Side-chain changes in a minibinder designed against a Flavobacteriales thioesterase

The target was a thioesterase from Flavobacteriales, with the sequence: MKKFEKTFFASWTDLDPNWHVANHNYIKYAADTRVSFFSVIMLDKDKFEDLQIGPVLFYEHMHYYREILMGVEFNVNIEIDGYSEDGKFFSMFQNFYDNQGNHLAHLDLAFGIIDRRTRKLTSMPDTSFEILKKAPKSKTFKILRKEDMRKHGKFPEKNNRQ

The starting minibinder had the sequence: DKKFTKKIEKLVQKLLELLYKLLKSDDDPDDDDDKPKYEKKIEKLFDKAERLYKKYKKKYGGSDKTAQKFKKILKTLRDLYELLQ

In silico complex, binder last:
């Protein structure tokens, strides 16, 4: 079965005072893996600049199952959990595993592509979207609707406290 | 130096062309007969590109910026190929 993943080694610069990978570095590894994935679907930094588009995250939900010790080799994968038919928004899982297959963490995220000129969501370029559709899918994959982007029920509110 | 760089660029361009053809062949059931043909050509070009990379790395070292860039491009194209299989 197809998979997409990137391998990392926990270095001393990534550790917290307890000699475990600091929580904010999990997000860093996941983002690094997504940058590699975007390059593979032909949507790298140069392409974003040429088209005047960019990715925007809507949410990230991280679950921590096991700590990552110094010197541990681990991988971070990508599974497509959904996309809209028009290619404007996407959901993705990223799972962290060590070499023994232990599940270290799970990231549930959603993103879209923004047109930098209009500041509105736009469709992923056709070739990149075609390649993304070939990527591994989660067991819960579905075609997304707009309401799916707010599955956690969180909306911006004005701070009126004084 | 320029000679190696131009060879690398030509191989990358040809790999991209074949990878696009492989991508499009999955969309048409009648083109499934062409998929093994593209895969065979792609694998042959990867072998050639990896041999050229090894020659370049041996001559100029693994820390050479052009060698590092070539290695990264080949890995990206390999990852793309794996998605399309």
């Amino acid at each position: 079965m197809k998979k997409f993943e990137k391998t990392f080694f926990a270095s001393w610069t990534d550790l917290d005072p307890n000699w475990h990978v600091a929580n904010h570095n999990y997000i860093k590894y996941a983002a690094d893996t997504r940058v590699s994935f975007f390059s593979v679907i032909m949507l790298d930094k140069d392409k974003f600049e040429d088209l005047q588009i960019g990715p925007v995250l809507f949410y990230e939900h991280m679950h921590y199952y096991r700590e990552i010790l110094m010197g541990v080799e681990f991988n971070v994968n990508i599974e497509i959990d959904g996309y809209s038919e028009d290619g404007k928004f996407f959901s993705m899982f990223q799972n962290f595993y060590d070499n023994q297959g232990n599940h270290l963490a799970h990231l549930d995220l959603a993103f879209g592509i923004i047109d930098r000129r209009t500041r509105k969501l736009t469709s992923m370029p056709d070739t990149s979207f075609e390649i993304l559709k070939k990527a591994p899918k989660s067991k819960t994959f579905k075609i997304l609707r707009k309401e799916d982007m707010r599955k956690h029920g969180k909306f911006p509110e004005k701070n009126n406290r004084q | 130096d320029k000679k190696f760089t131009k060879k690398i660029e030509k191989l990358v361009q040809k790999l991209l062309e074949l990878l696009y053809k492989l991508l499009k062949s999955d969309d048409d059931p009648d083109d499934d007969d062409d998929k093994p043909k593209y895969e065979k050509k792609i694998e042959k070009l990867f072998d050639k590109a990896e041999r050229l990379y090894k020659k370049y790395k041996k001559k100029y070292g693994g820390s050479d910026k052009t060698a590092q860039k070539f290695k990264k491009i080949l890995k990206t194209l390999r990852d793309l190929y794996e998605l399309l299989q």

All structures and binding outcomes described here were computed, and none was measured experimentally.

The first mutant changed Leu23 to Phe in the binder's first helix, where the leucine lay against the target's Glu130, Ile131 and Lys134. The change severely compromised predicted affinity. No reliable bound structure emerged, perhaps because the rigid ring fitted this helical surface poorly.

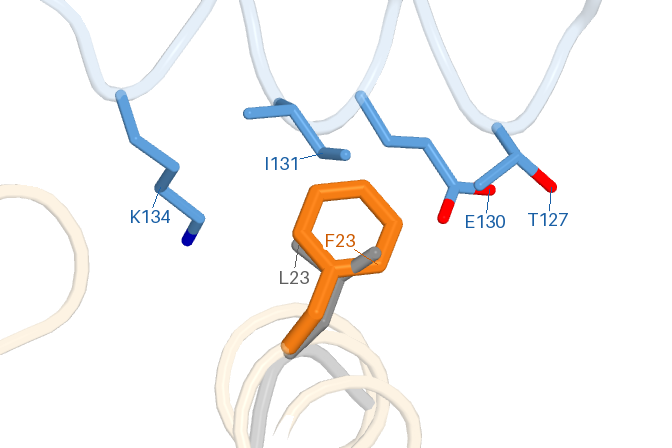
Leu23 to Phe overlaid on the earlier pose beside target Thr127, Glu130, Ile131 and Lys134, with the old side chain gray, the new one orange and target residues blue. Each close-up shows one of several predicted models, with close polar atoms joined by dashes; some don't hold up in repeat predictions, and the text doesn't count them.

Asp79, in the binder's third helix, rested on the target's Val40 and was changed to Thr. This mutant was a weaker predicted hit than the incumbent, still the starting design. Threonine touched target Phe4 as well as Val40, and binder Leu16 gained contact with target Met42, but binder Leu83 lost target Ala135. Threonine's β-branched side chain may have suited the helix poorly.

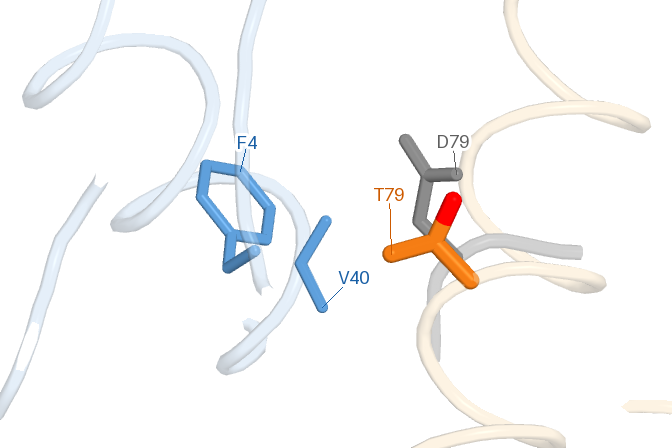
Asp79 to Thr, with target Phe4 and Val40.

The next mutant combined Tyr20 to Phe, Glu82 to Pro, Leu83 to Ile and Leu84 to Phe. On the target, Tyr20 had touched Thr127, Glu82 had grazed Lys2, and Leu84 had met Lys134, while Leu83 lay against Val40 and Ala135 and made a backbone hydrogen bond to Lys2. Predicted binding deteriorated sharply, and the complex could not be modelled with confidence. Proline may have disrupted the third helix, although its effect was not isolated.

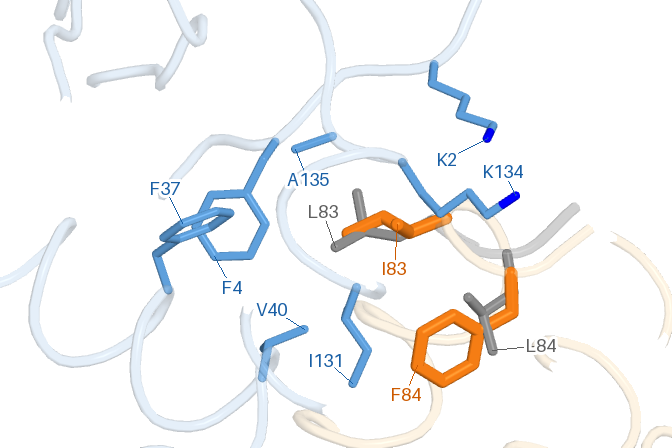
Leu83 to Ile and Leu84 to Phe overlaid on the earlier pose, with target residues including Val40, Lys134 and Ala135.

Asp26, in the binder's first helix, lay against the target's Lys134 and formed a salt bridge with it. It was changed to Val. Of the two designs, the incumbent was by far the better predicted binder. The mutant had no dependable placement, probably because valine could not pair with the lysine's positive charge.

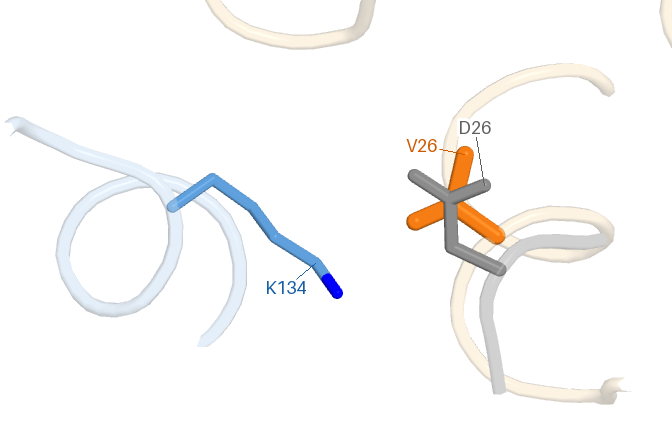
Asp26 to Val, with target Lys134.

Tyr20 to Leu, Leu80 to Ala, Leu83 to Ile and Gln85 to Lys were then made together. Besides the contacts of Tyr20 and Leu83, these involved Leu80, which sat on the target's Ile131, and the terminal Gln85, which brushed target Lys2. The combination greatly reduced predicted affinity and left the binding mode uncertain. Lost hydrophobic packing at position 80 was a plausible contributor, but the changes could not be separated.

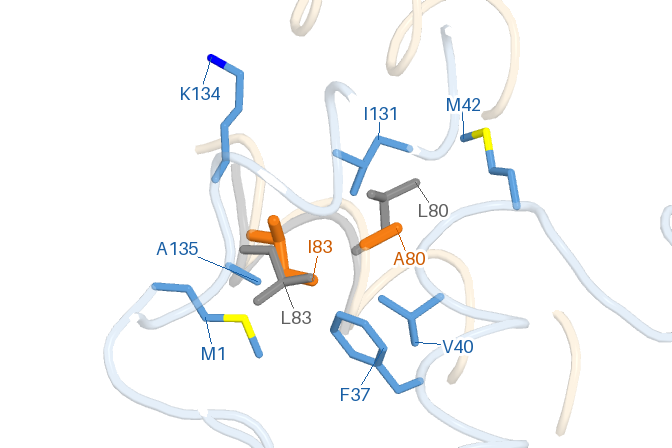
Leu83 to Ile and Leu80 to Ala, with target residues including Val40, Ile131 and Ala135.

Another mutant carried Asp34 to Glu and Tyr38 to Leu in the second helix, with Lys72 to Asp and Glu82 to Asn in the third. Only Glu82 had even a slight steady contact, with the target's Lys2. The mutant was a stronger predicted hit and became the incumbent, carrying all four changes forward. Asn82 likewise only grazed Lys2, and the others stayed clear of the target, so the contacts did not explain the gain.

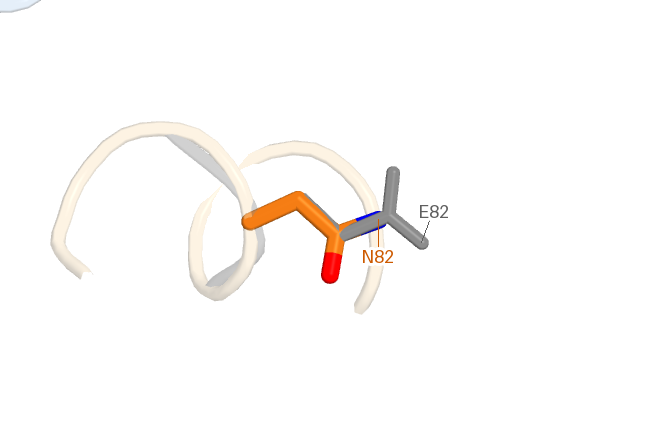
Glu82 to Asn, with no target residue near enough to be drawn.

Leu83 to Ile was next made alone. In the new incumbent, the leucine touched the target's Ala135 and kept its backbone hydrogen bond to target Lys2. Predicted binding remained comparable, and leucine was retained. Isoleucine exchanged both interactions for contact with target Lys134, suggesting that a similarly sized aliphatic residue could settle differently here at little cost.

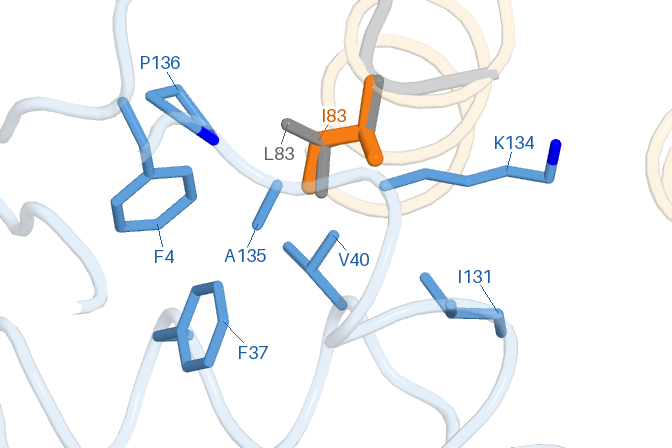
Leu83 to Ile, with target residues including Val40, Lys134 and Ala135.

Asp79 to Thr was repeated on this background, where the aspartate still rested on the target's Val40. The better predicted binder of the pair was the incumbent. Threonine again added contact with target Phe4, which evidently did not compensate, perhaps for the lost charge or the branching near the backbone.

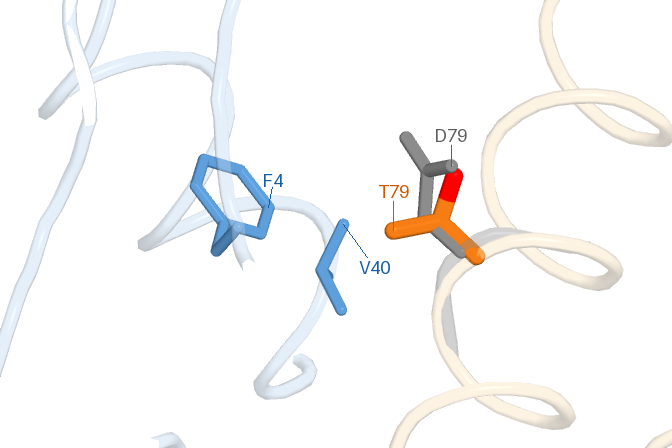
Asp79 to Thr on the updated background, with target Phe4 and Val40.

Leu16, in the binder's first helix, made only glancing contact with the target's Met42 and was changed to Arg. This boosted predicted affinity, and the mutant became the incumbent. Arginine had no persistent target contact to account for the gain. A charged residue may simply have suited this peripheral position better than a hydrophobic one.

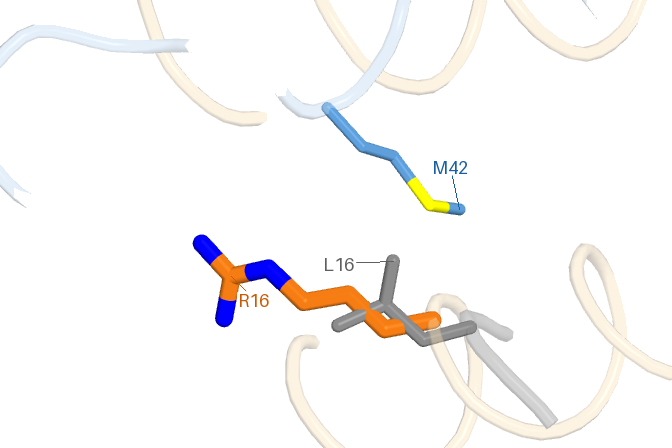
Leu16 to Arg, with target Met42.

The following mutant combined Tyr56 to Phe, Gly62 to Pro, Thr76 to Ile and Gln85 to Lys. Tyr56, in the second helix, and Gly62, in a loop, had no steady target contact. Thr76, in the third helix, lay on the target's Ser39 and Val40, and Gln85 brushed target Lys2. The mutant was a comparable predicted hit and was not adopted. Ile76 kept the same partners, and Lys85 made a backbone hydrogen bond to Lys2, with no evident net benefit.

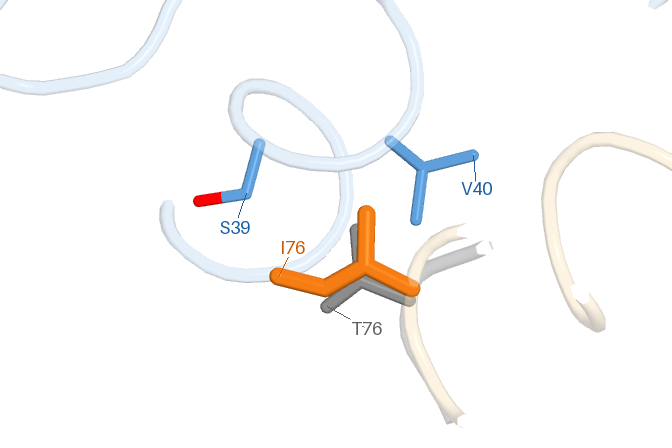
Thr76 to Ile, with target Ser39 and Val40.

Tyr20 to Leu was then made by itself, replacing the first-helix ring that touched the target's Thr127. Predicted binding improved, and the mutant became the incumbent. Leucine contacted target Met42 instead, while binder Lys24 lost its salt bridge to target Glu130. Hydrophobic packing against methionine apparently outweighed that loss, which also made Leu20 an unlikely sole cause of the earlier combination's decline.

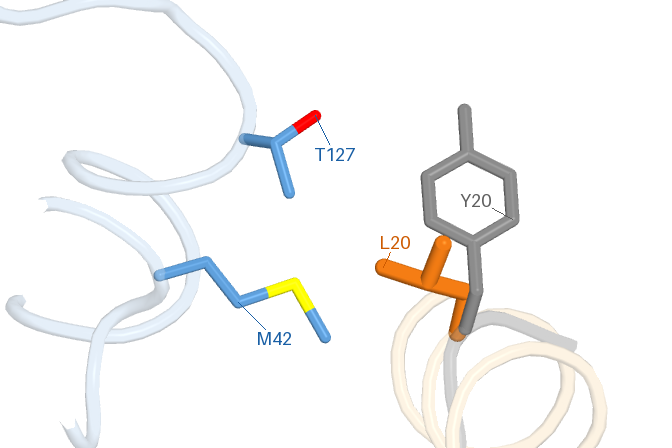
Tyr20 to Leu, with target Met42 and Thr127.

Leu23 to Asn, Thr76 to Phe, Asn82 to Gln and Leu83 to Phe were introduced together. On the target, Leu23 had covered Glu130, Ile131 and Lys134, Thr76 had met Ser39 and Val40, Asn82 had grazed Lys2, and Leu83 had engaged Lys2 and Ala135. The incumbent was much the better predicted binder, and no trustworthy complex was obtained for the mutant. A polar amide against Ile131 or crowding by the new rings could have been responsible.

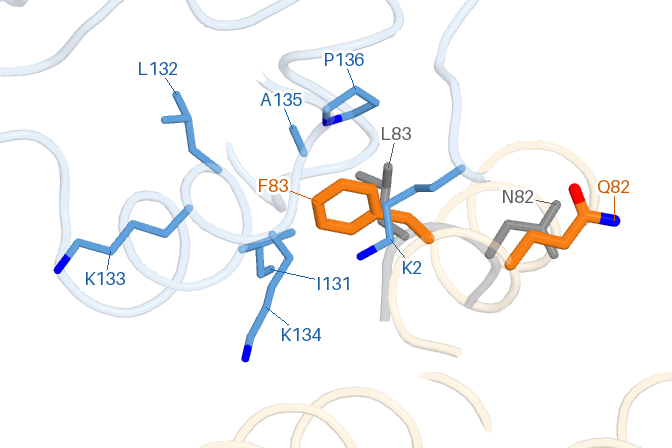
Leu83 to Phe and Asn82 to Gln overlaid on the earlier pose, with target residues including Lys2, Lys134 and Ala135.

Leu80, the third-helix residue on the target's Ile131, was changed to Val. The substitution sharply lowered predicted affinity, leaving no convincing bound arrangement. Valine is hydrophobic but shorter and β-branched, and may have both reached Ile131 less well and strained the helix.

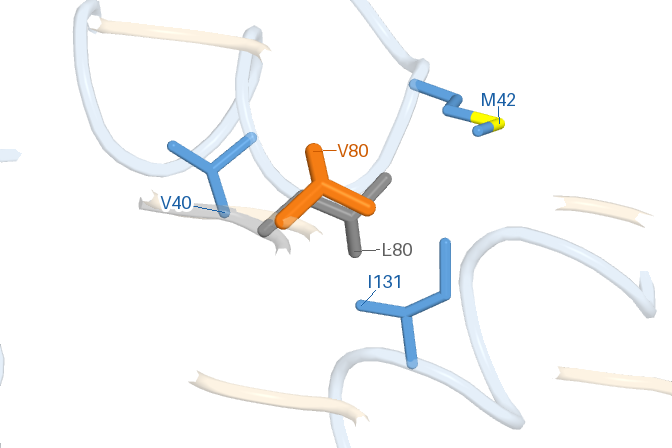
Leu80 to Val, with target Val40, Met42 and Ile131.

Leu23 to Phe was repeated in the current incumbent, whose leucine still covered the target's Glu130, Ile131 and Lys134. The mutant was a far weaker predicted hit. The ring kept those partners and added target Thr127, and binder Asp27 no longer lay near the like charge of target Glu130. These seemingly favorable shifts did not explain the result, although the repeated decline suggested a preference for leucine's shape.

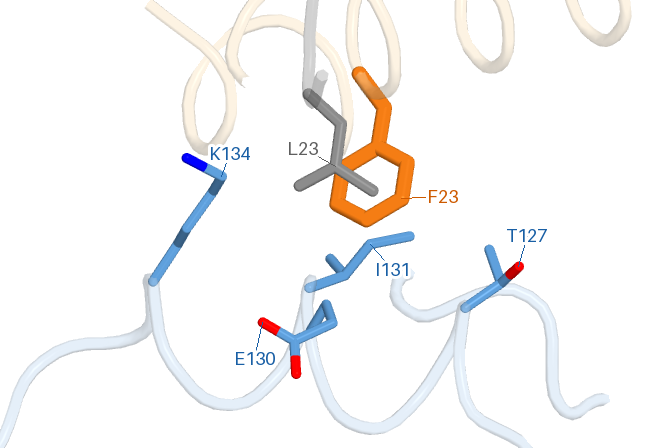
Leu23 to Phe on the updated background, with target Thr127, Glu130, Ile131 and Lys134.

A further mutant combined Arg16 to Glu, Leu20 to Glu, Asp79 to Leu and Leu83 to Val. On the target, Arg16 now skimmed Met42, Leu20 lay against it, Asp79 touched Phe4 and Val40, and Leu83 engaged Lys2 and Ala135. Predicted binding deteriorated greatly, with no secure placement. Putting a carboxylate against the nonpolar Met42 was one likely cost, though no single change could be blamed.

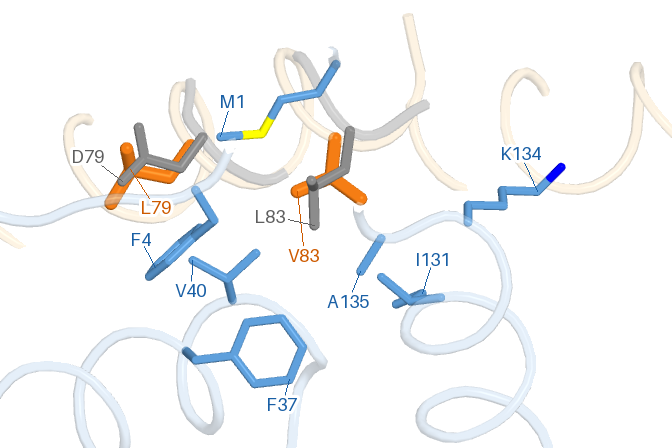
Leu83 to Val and Asp79 to Leu, with target residues including Phe4, Val40 and Ala135.

Leu20 to Ala, Leu23 to Ile, Asp26 to Leu and Leu83 to Tyr were also combined. These altered the contacts with the target's Met42, its Glu130, Ile131 and Lys134 patch, and its Lys2 and Ala135, as well as the salt bridge to Lys134. Of the two, the incumbent was predicted to bind far better, and the mutant's position was unresolved. Losing the salt bridge while reshaping the hydrophobic face was presumably too much to absorb.

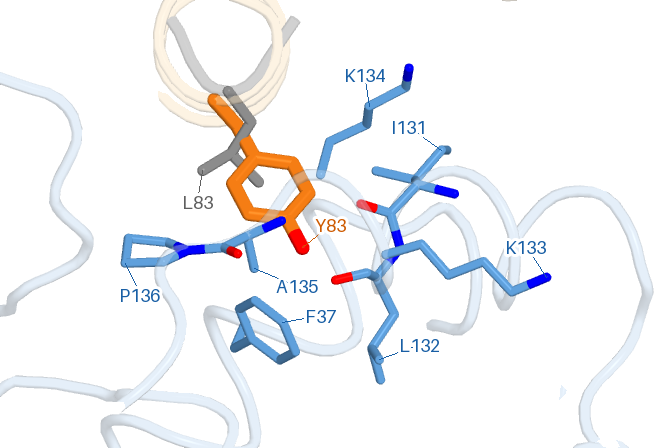
Leu83 to Tyr overlaid on the earlier pose, with target residues including Ile131, Lys134 and Ala135.

Leu80 to Ala was made alone, trimming the side chain that sat on the target's Ile131. This compromised predicted affinity, though less than valine had. Alanine lost Ile131 and only brushed target Val40, and binder Asp27 was no longer close to target Glu130. Lost packing probably explained the decline, while alanine's compatibility with helices may explain why it fared better than the larger valine.

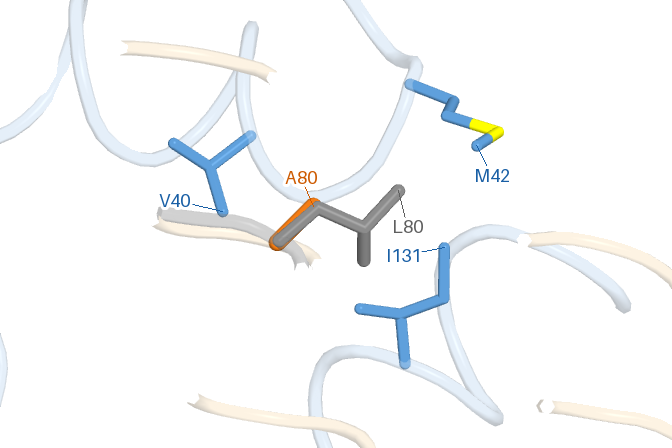
Leu80 to Ala, with target Val40, Met42 and Ile131.

The best design overall carried Leu16 to Arg, Tyr20 to Leu, Asp34 to Glu, Tyr38 to Leu, Lys72 to Asp and Glu82 to Asn. It was predicted to bind far better than the starting design, through a confidently modelled interface, and had the sequence: DKKFTKKIEKLVQKLRELLLKLLKSDDDPDDDDEKPKLEKKIEKLFDKAERLYKKYKKKYGGSDKTAQKFKDILKTLRDLYNLLQ

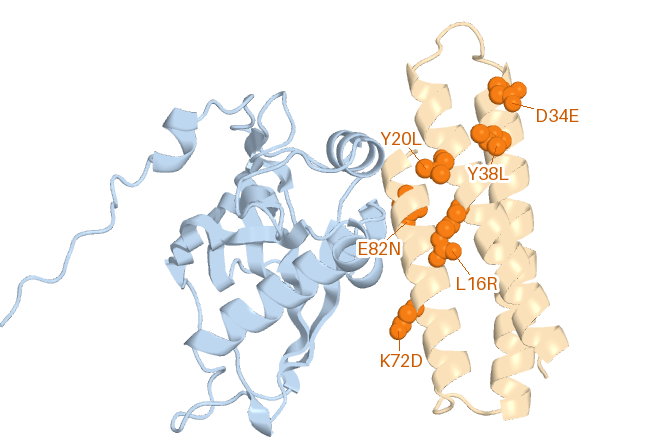
The whole final complex, with the target pale blue, the binder pale orange and side chains that differ from the start as orange spheres.

The predictions favored an interface carried by the binder's first and third helices, with leucines at positions 23 and 80 against the target's Ile131, leucine at 20 against target Met42, and aspartate at 26 paired with target Lys134. Around this core, binder position 79 preferred Asp to Thr near target Phe4 and Val40, and position 16 preferred Arg to Leu. Binder position 83 accepted Leu or Ile, and position 76 appeared to accept Thr or Ile, although Ile was tested there only in combination. Binder Leu84 touched target Lys134 but was never changed alone.

The predictions argued against an aromatic ring at binder position 23, shorter side chains at 80, and replacing the charge at 26 with a hydrophobic group. Extra contacts were not in themselves rewarded, and the modelled preference was for well-fitted aliphatic side chains beside an intact salt bridge to the target's Lys134.